# Designing a minibinder against a hemerythrin family protein

The target is a putative hemerythrin family protein from Magnetofaba australis.

Target sequence: MWRDEEFSVGVASLDEQHKGLFSAFMNLGQSIENVYDDKALGVMLNLLFIQMEGYVKTHLRYEELLLEKWSFPELEAHKQKHDLLENELAAYKKCLDAAEDEQKKAIAQQISLFMERWLINHIQGDDRAYGPHLRKMGVV

Starting binder: DAFEILARLFRLIARISRRRHRRRRGRGSRGERRRERREIEDEFREVLYWMRRNFPPEEARRRLEILREFLEEYGSDGRSLIEILDQQ

The predicted pose of the binder on its target:
């Protein structure tokens, strides 16, 4: 559930990317509650990981390149948080691939909560820390 | 955009699963089940259109193959959707 006053970092391209992630993770959470078989859940998770792998890598690299180009002082700390996310997603993928079908709902709920919490914390804390810097440099 | 398409796919998959569950329990009139089937088919056509326009062909193909495997497990509930997929 996106609200500009809570989640905007002041850069339109980044806000658009963040909105996409919010929408995906909210819809995953709702869909988990309505799933009646483990096959449907497995397909949803496969589609999610394909999308997340590509989008996360692209989004994180885009942020890092912008922060590097505009000399954000805390770039390396920001990159470390990105590395932690990528590691956690890889761990969840391994867990999902190893899981029996009846375990997948619990794993999907853990992933949904993790991504929602991560996204909120990242945007409101780490990404908003760079917003004033980028706007000062004229990035829109 | 890509996440909106994914969100629509999730709602569609959940709807297909829910419809199958209700059919196995004998819920809903024949007319209601036909209307729901057509609504699912219409949404599926729209999602396919958006997917093919918003992803490179290889990326769309990867996602559609995953979806086809799901539909094949659903027998008659998935058959009309597989026909739609093959036509587009």

Every structure and every effect on binding here is a computed prediction, not a measurement.

## Trial 1

Q: What does E to Y at position 4, in the binder's first helix, do?

A: Predicted binding is stronger, and this design becomes the current lead. The glutamate has no stable partner, whereas the tyrosine lies against target K19 and G20, where glycine probably leaves room for a ring. Binder R62 also gains a salt bridge to target E53.

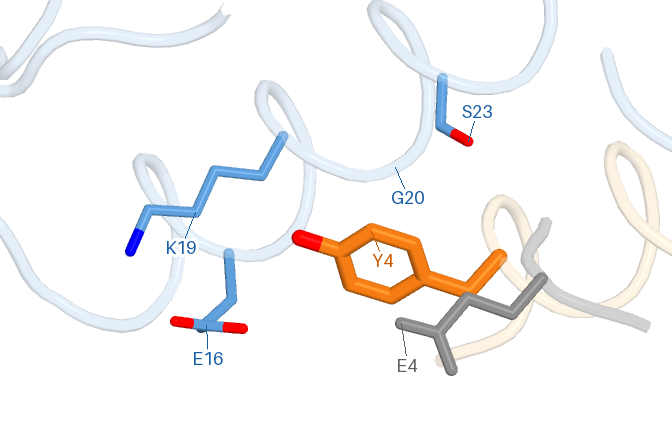
E to Y at position 4, with the old side chain gray, the new one orange, and target E16, K19, G20 and S23 blue. Dashes in these pictures mark polar contacts in a single prediction; the discussion ignores those that don't recur across predictions.

## Trial 2

Q: What about F to W at positions 3 and 70, plus G to A at position 78?

A: Predicted affinity is essentially unchanged, so the current lead stays. In helix 1, W3 adds contacts with target A24, F25 and M52. In helix 3, W70 keeps the phenylalanine's partners, while position 78 in helix 4 stays off the interface. Extra contacts do not guarantee a gain.

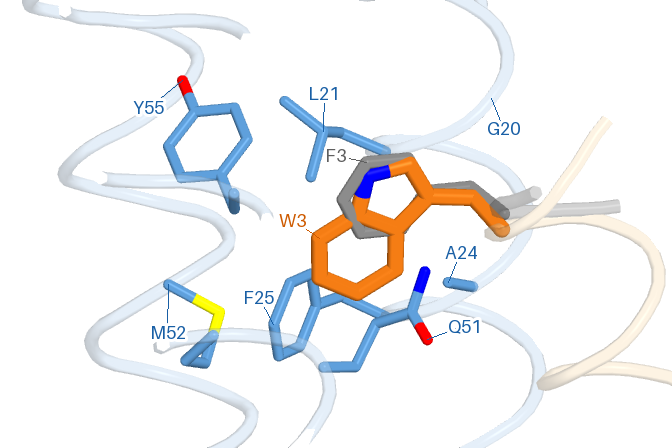
F to W at position 3, among target L21, A24, F25, M52 and Y55.

## Trial 3

Q: How does L to F at position 9, in helix 1, fare?

A: It underperforms badly in silico and is dropped. Both side chains touch target L47, but binder I66 and Y74 lose their packing against target V43 and D37, respectively. The bulkier ring may nudge helix 3 out of place.

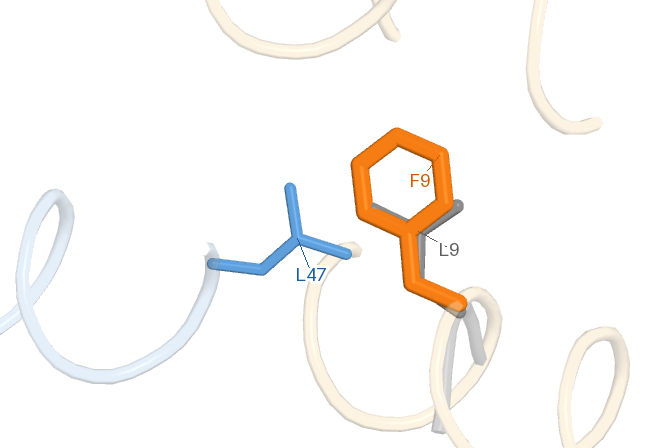
L to F at position 9 beside target L47, with the old binder overlaid on the new pose.

## Trial 4

Q: What follows from F to I at position 3?

A: Predicted affinity falls sharply, so F3 stays. The phenylalanine reaches target G20, L21, Q51 and Y55; isoleucine meets only A24 and Y55. A shorter, branched side chain seems unable to fill this site as an aromatic ring does.

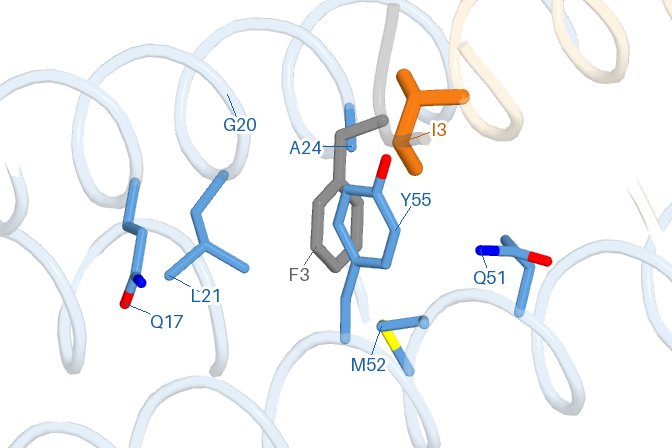
F to I at position 3, with target G20, L21, A24, Q51 and Y55.

## Trial 5

Q: What happens with L to D at position 6 and F to N at position 70?

A: Predicted binding is far weaker, and neither is kept. The variant cannot be placed reliably on the target. In the current lead, L6 sits among target A24, L47, L48 and Q51, and F70 covers target K39, A40 and V43. Polar groups probably suit these largely nonpolar patches poorly, though either substitution could be responsible.

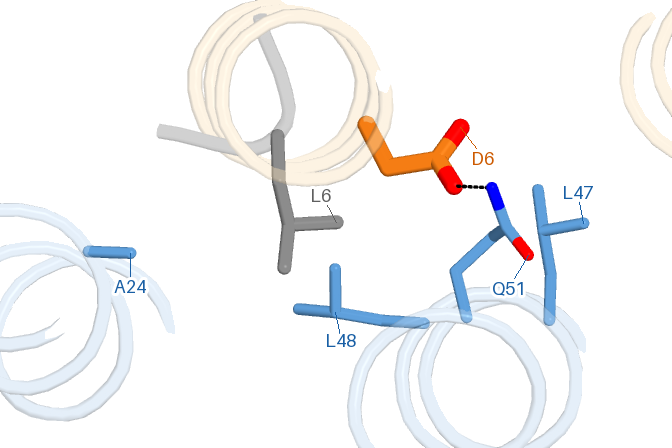
L to D at position 6, with target A24, L47, L48 and Q51.

## Trial 6

Q: What is the effect of R to E at position 63, in helix 3?

A: Predicted affinity falls steeply, and the substitution is discarded. The arginine leans on target L47 and hydrogen bonds to target Q51; the variant's pose is too uncertain to interpret. Negative charge may be unwelcome here, perhaps because target E53 is nearby.

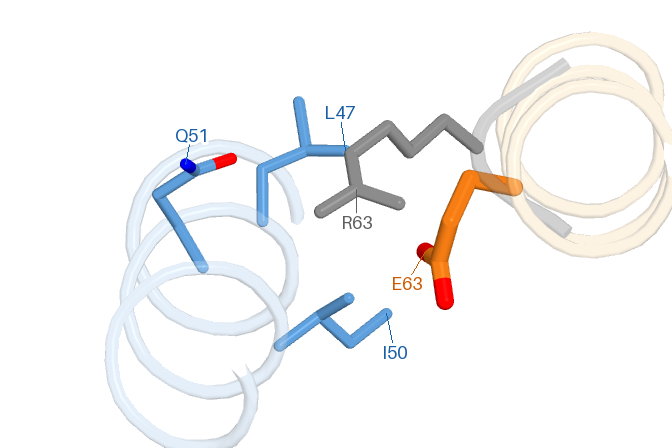
R to E at position 63, overlaid on the earlier pose, with target L47, I50 and Q51.

## Trial 7

Q: How does I to L at position 13, in helix 1, compare?

A: It greatly underperforms the current lead in silico. Isoleucine touches target A40, V43 and M44, while leucine retains only M44. Binder S17 also loses its hydrogen bond to target D37, and binder R62 its salt bridge. Since the side chains are equal in size, shape likely matters.

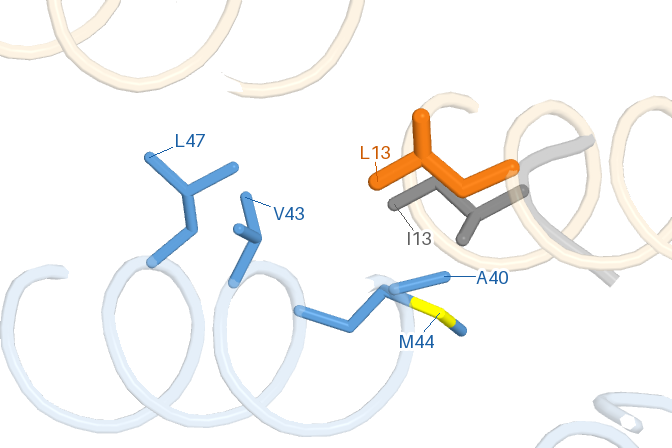
I to L at position 13, with target A40, V43, M44 and L47.

## Trial 8

Q: What comes of F to L at position 10 with I to V at position 13?

A: Predicted binding is weaker, so both are set aside. Binder L10 keeps target M44 but loses N27 and L28, and binder V13 no longer reaches target V43. Shrinking both side chains probably leaves this face of helix 1 underpacked.

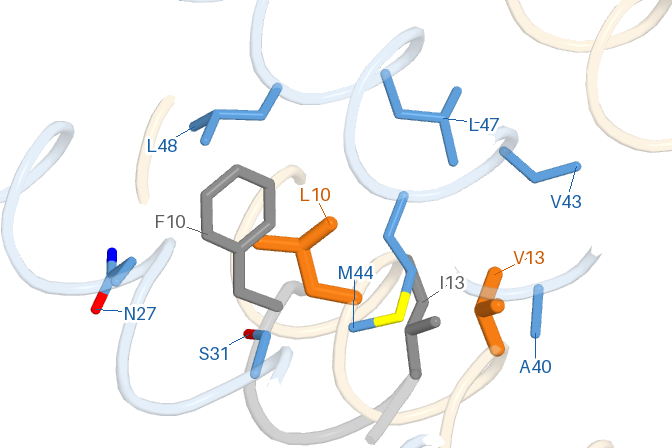
F to L at position 10 and I to V at position 13, with target N27, A40, V43 and M44.

## Trial 9

Q: What about L to F at position 6, R to Q at position 11 and E to A at position 73?

A: Predicted affinity falls, and the current lead stands. Binder F6 trades target A24 for L28. Position 11 gives up target N27 and only grazes S31, while position 73 still meets target K39 but without a complementary charge. Any of these could contribute.

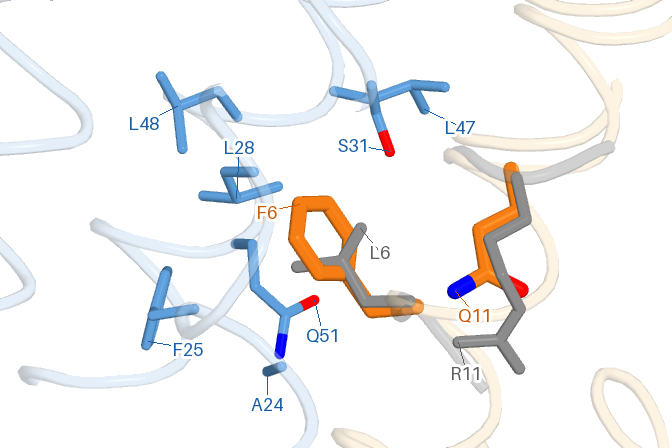
L to F at position 6 and R to Q at position 11, with target L28, S31, L47, L48 and Q51.

## Trial 10

Q: How do I to L at position 66 and F to L at position 70, both in helix 3, perform?

A: The pair outperforms in silico and enters the current lead. Both positions let go of target V43, and position 66 also loses target I50. On helix 1, however, binder F10 gains target A24 and binder A14 gains target N34. The repacking may let helix 1 settle more closely.

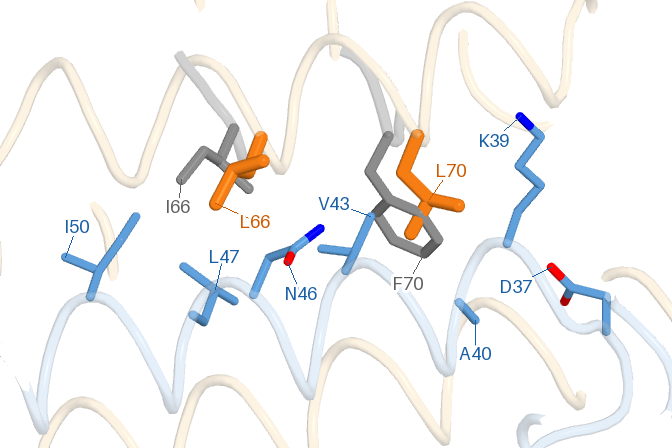
I to L at position 66 and F to L at position 70, with target K39, A40, V43, N46 and L47.

## Trial 11

Q: What do Y to F at position 4 and E to Q at position 73 do?

A: Predicted binding is much weaker, with no dependable pose, and both are dropped. In the current lead, Y4 rests on target G20 and S23, and E73 on target K39. Losing the hydroxyl, the negative charge or both may be the cause.

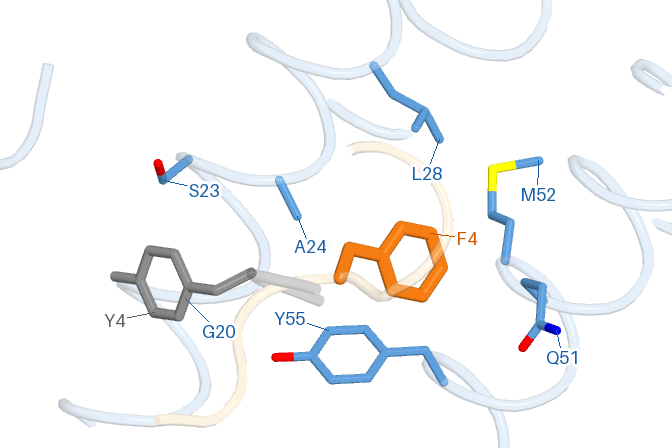
Y to F at position 4, with target G20, S23, A24 and Y55.

## Trial 12

Q: What results from A to V at position 14 and L to T at position 70?

A: The variant underperforms by a wide margin in silico and is not kept. Its placement is uncertain. Binder A14 normally fits against target S31 and N34, where valine might crowd, while threonine might cover target K39 and A40 less well than leucine.

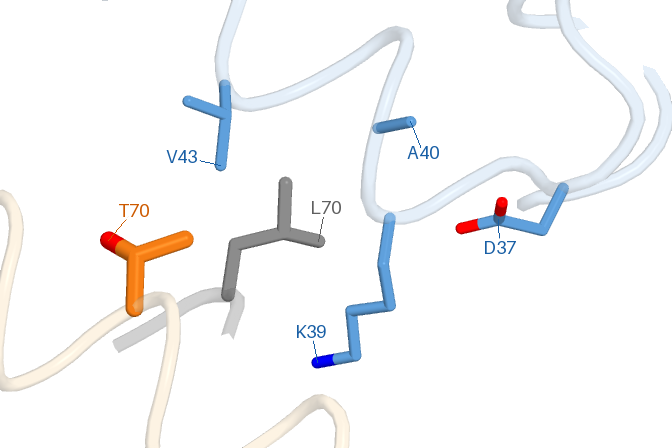
L to T at position 70, overlaid on the earlier pose, with target D37, K39, A40 and V43.

## Trial 13

Q: How about Y to R at position 4, R to H at position 18 and E to D at position 73?

A: Predicted affinity falls, leaving the current lead in place. Binder R4 loses the tyrosine's hold on target G20 and S23. Binder H18 still touches target Y36, and binder D73 forms a salt bridge with target K39. The lost tyrosine packing is a plausible, unproven cause.

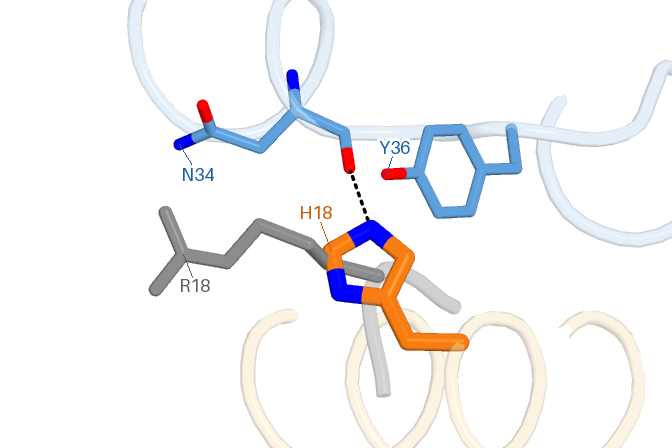
R to H at position 18, with target N34 and Y36.

## Trial 14

Q: What happens with D to N at position 1, I to V at position 5 and R to S at position 63?

A: Predicted binding is stronger, and all three carry forward. At the binder's tip, D1 only brushes target E16, whereas N1 hydrogen bonds to its backbone, perhaps helped by reduced charge repulsion. Binder Y4 also gains a hydrogen bond to that glutamate. Position 5 stays off the interface. S63 gives up the hydrogen bond to target Q51, but binder F55 and E59 now meet target Q51 and I50, respectively. No single substitution can be credited.

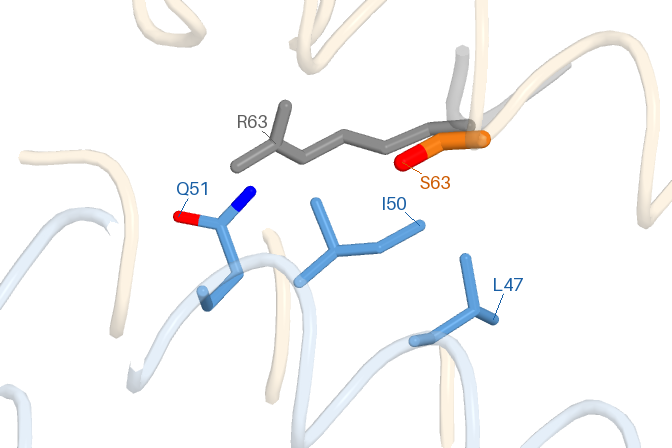
R to S at position 63, with target L47, I50 and Q51.

## Trial 15

Q: What is the effect of I to R at position 13 with Y to I at position 74?

A: Predicted affinity falls heavily, no trustworthy pose emerges, and neither is retained. Arginine would put a charge where I13 meets nonpolar target A40 and M44. In helix 3, isoleucine cannot reproduce the hydrogen bond from Y74 to target D37. Either could explain the loss.

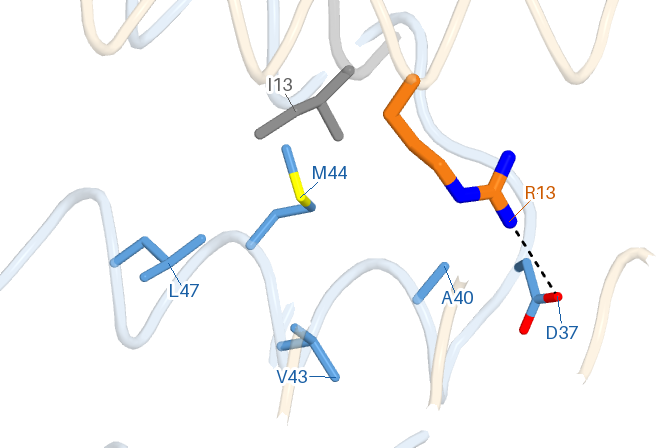
I to R at position 13, with target D37, A40, V43 and M44.

## Trial 16

Q: How do H to L at position 21, in helix 1, and R to F at position 62, in helix 3, fare?

A: They underperform severely in silico and are discarded. Binder L21 loses the histidine's contact with target Y36. Binder F62 still touches target I50 but lacks a charge to pair with target E53. Binder N1 and F3 also lose contacts, suggesting that helix 1 shifts.

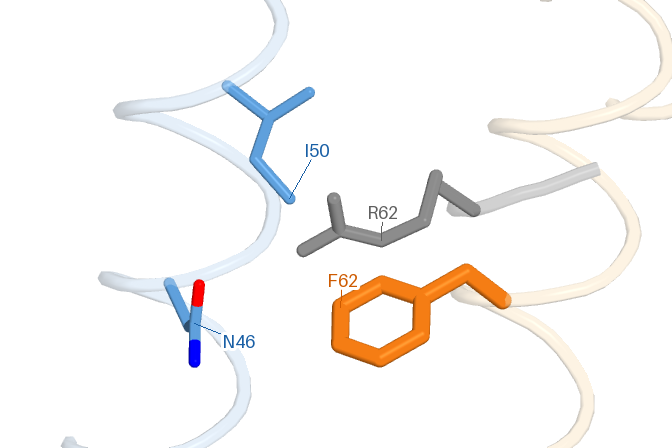
R to F at position 62, with target N46 and I50.

## Trial 17

Q: What comes of H to Y at position 21 and E to D at position 73?

A: Predicted affinity rises, making this the current lead. Position 21 still meets target Y36 and position 73 target K39, so the contacts alone do not explain the gain. The larger ring might fit better against the target's tyrosine.

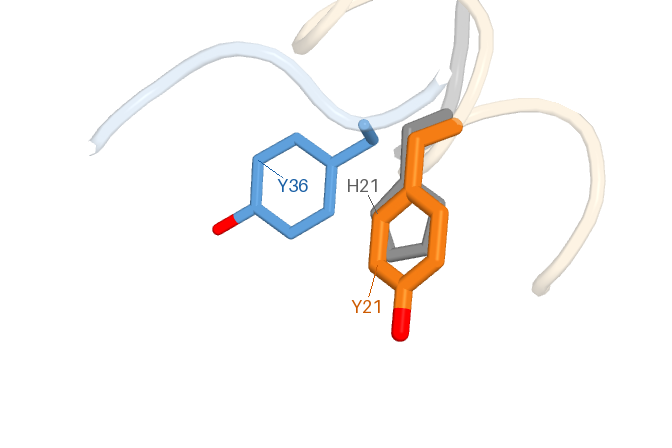
H to Y at position 21, beside target Y36.

## Trial 18

Q: What about F to W at position 3 with F to L at position 10?

A: Predicted binding is weaker, and both phenylalanines stay. Binder W3 exchanges target Q17 for Q51 and M52. Binder L10 keeps target L28 and M44 but loses A24, N27, L48 and a backbone hydrogen bond to S31. Position 10 is the likelier cause, given trials 2 and 8, though it is never changed alone.

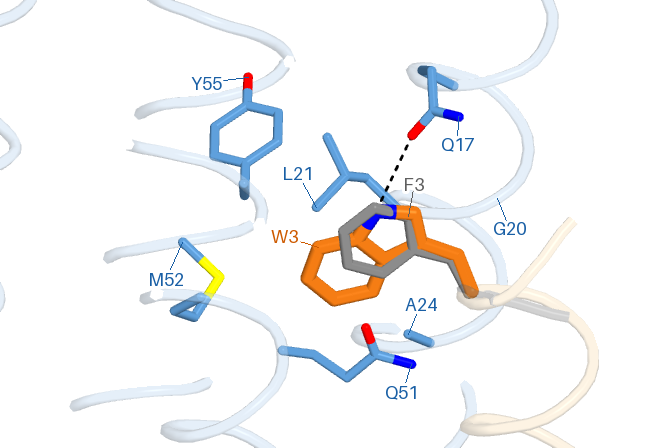
F to W at position 3, with target Q17, L21, Q51, M52 and Y55.

## The resulting design

The overall best is the design from trial 17, which also carries the substitutions of trials 1, 10 and 14. Its predicted binding is far stronger than the starting binder's, and its interface is modelled with confidence.

Final binder: NAFYVLARLFRLIARISRRRYRRRRGRGSRGERRRERREIEDEFREVLYWMRRNFPPEEARRSLELLRELLEDYGSDGRSLIEILDQQ

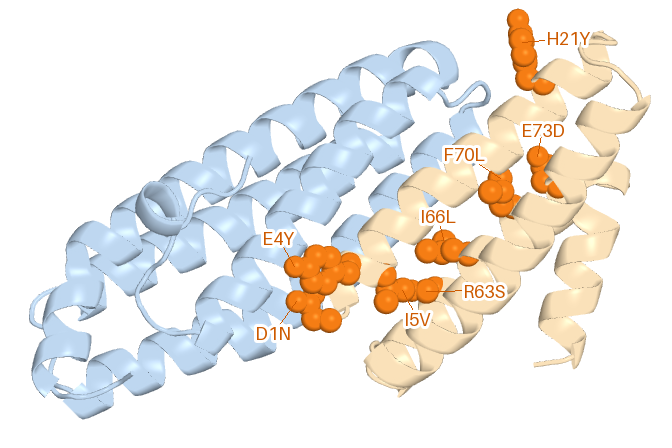
The whole final complex, with the target pale blue, the binder pale orange and side chains that differ from the start as orange spheres.

## What this target wants from a binder

The predictions favor a closely fitted nonpolar face on binder helix 1. That means an aromatic ring at position 3 against target L21 and Y55, leucine at 6 against target L47 and L48, phenylalanine at 10 against target L28 and M44, and isoleucine at 13 against target A40 and M44. On helix 3, leucines at 66 and 70 are favored as a pair.

Around this core, the favored design places tyrosine at 4 over target G20 and tyrosine at 21 beside target Y36. Binder N1 and Y4 hydrogen bond to target E16, binder S17 and Y74 do so to target D37, and binder R62 pairs with target E53.

The clearest things to avoid, each predicted to weaken binding greatly on its own, are isoleucine at binder position 3, phenylalanine at 9, leucine at 13 and glutamate at 63. Combined substitutions also argue, less directly, against shrinking position 10, replacing Y4, or putting polar or charged side chains at 6, 13 and 70.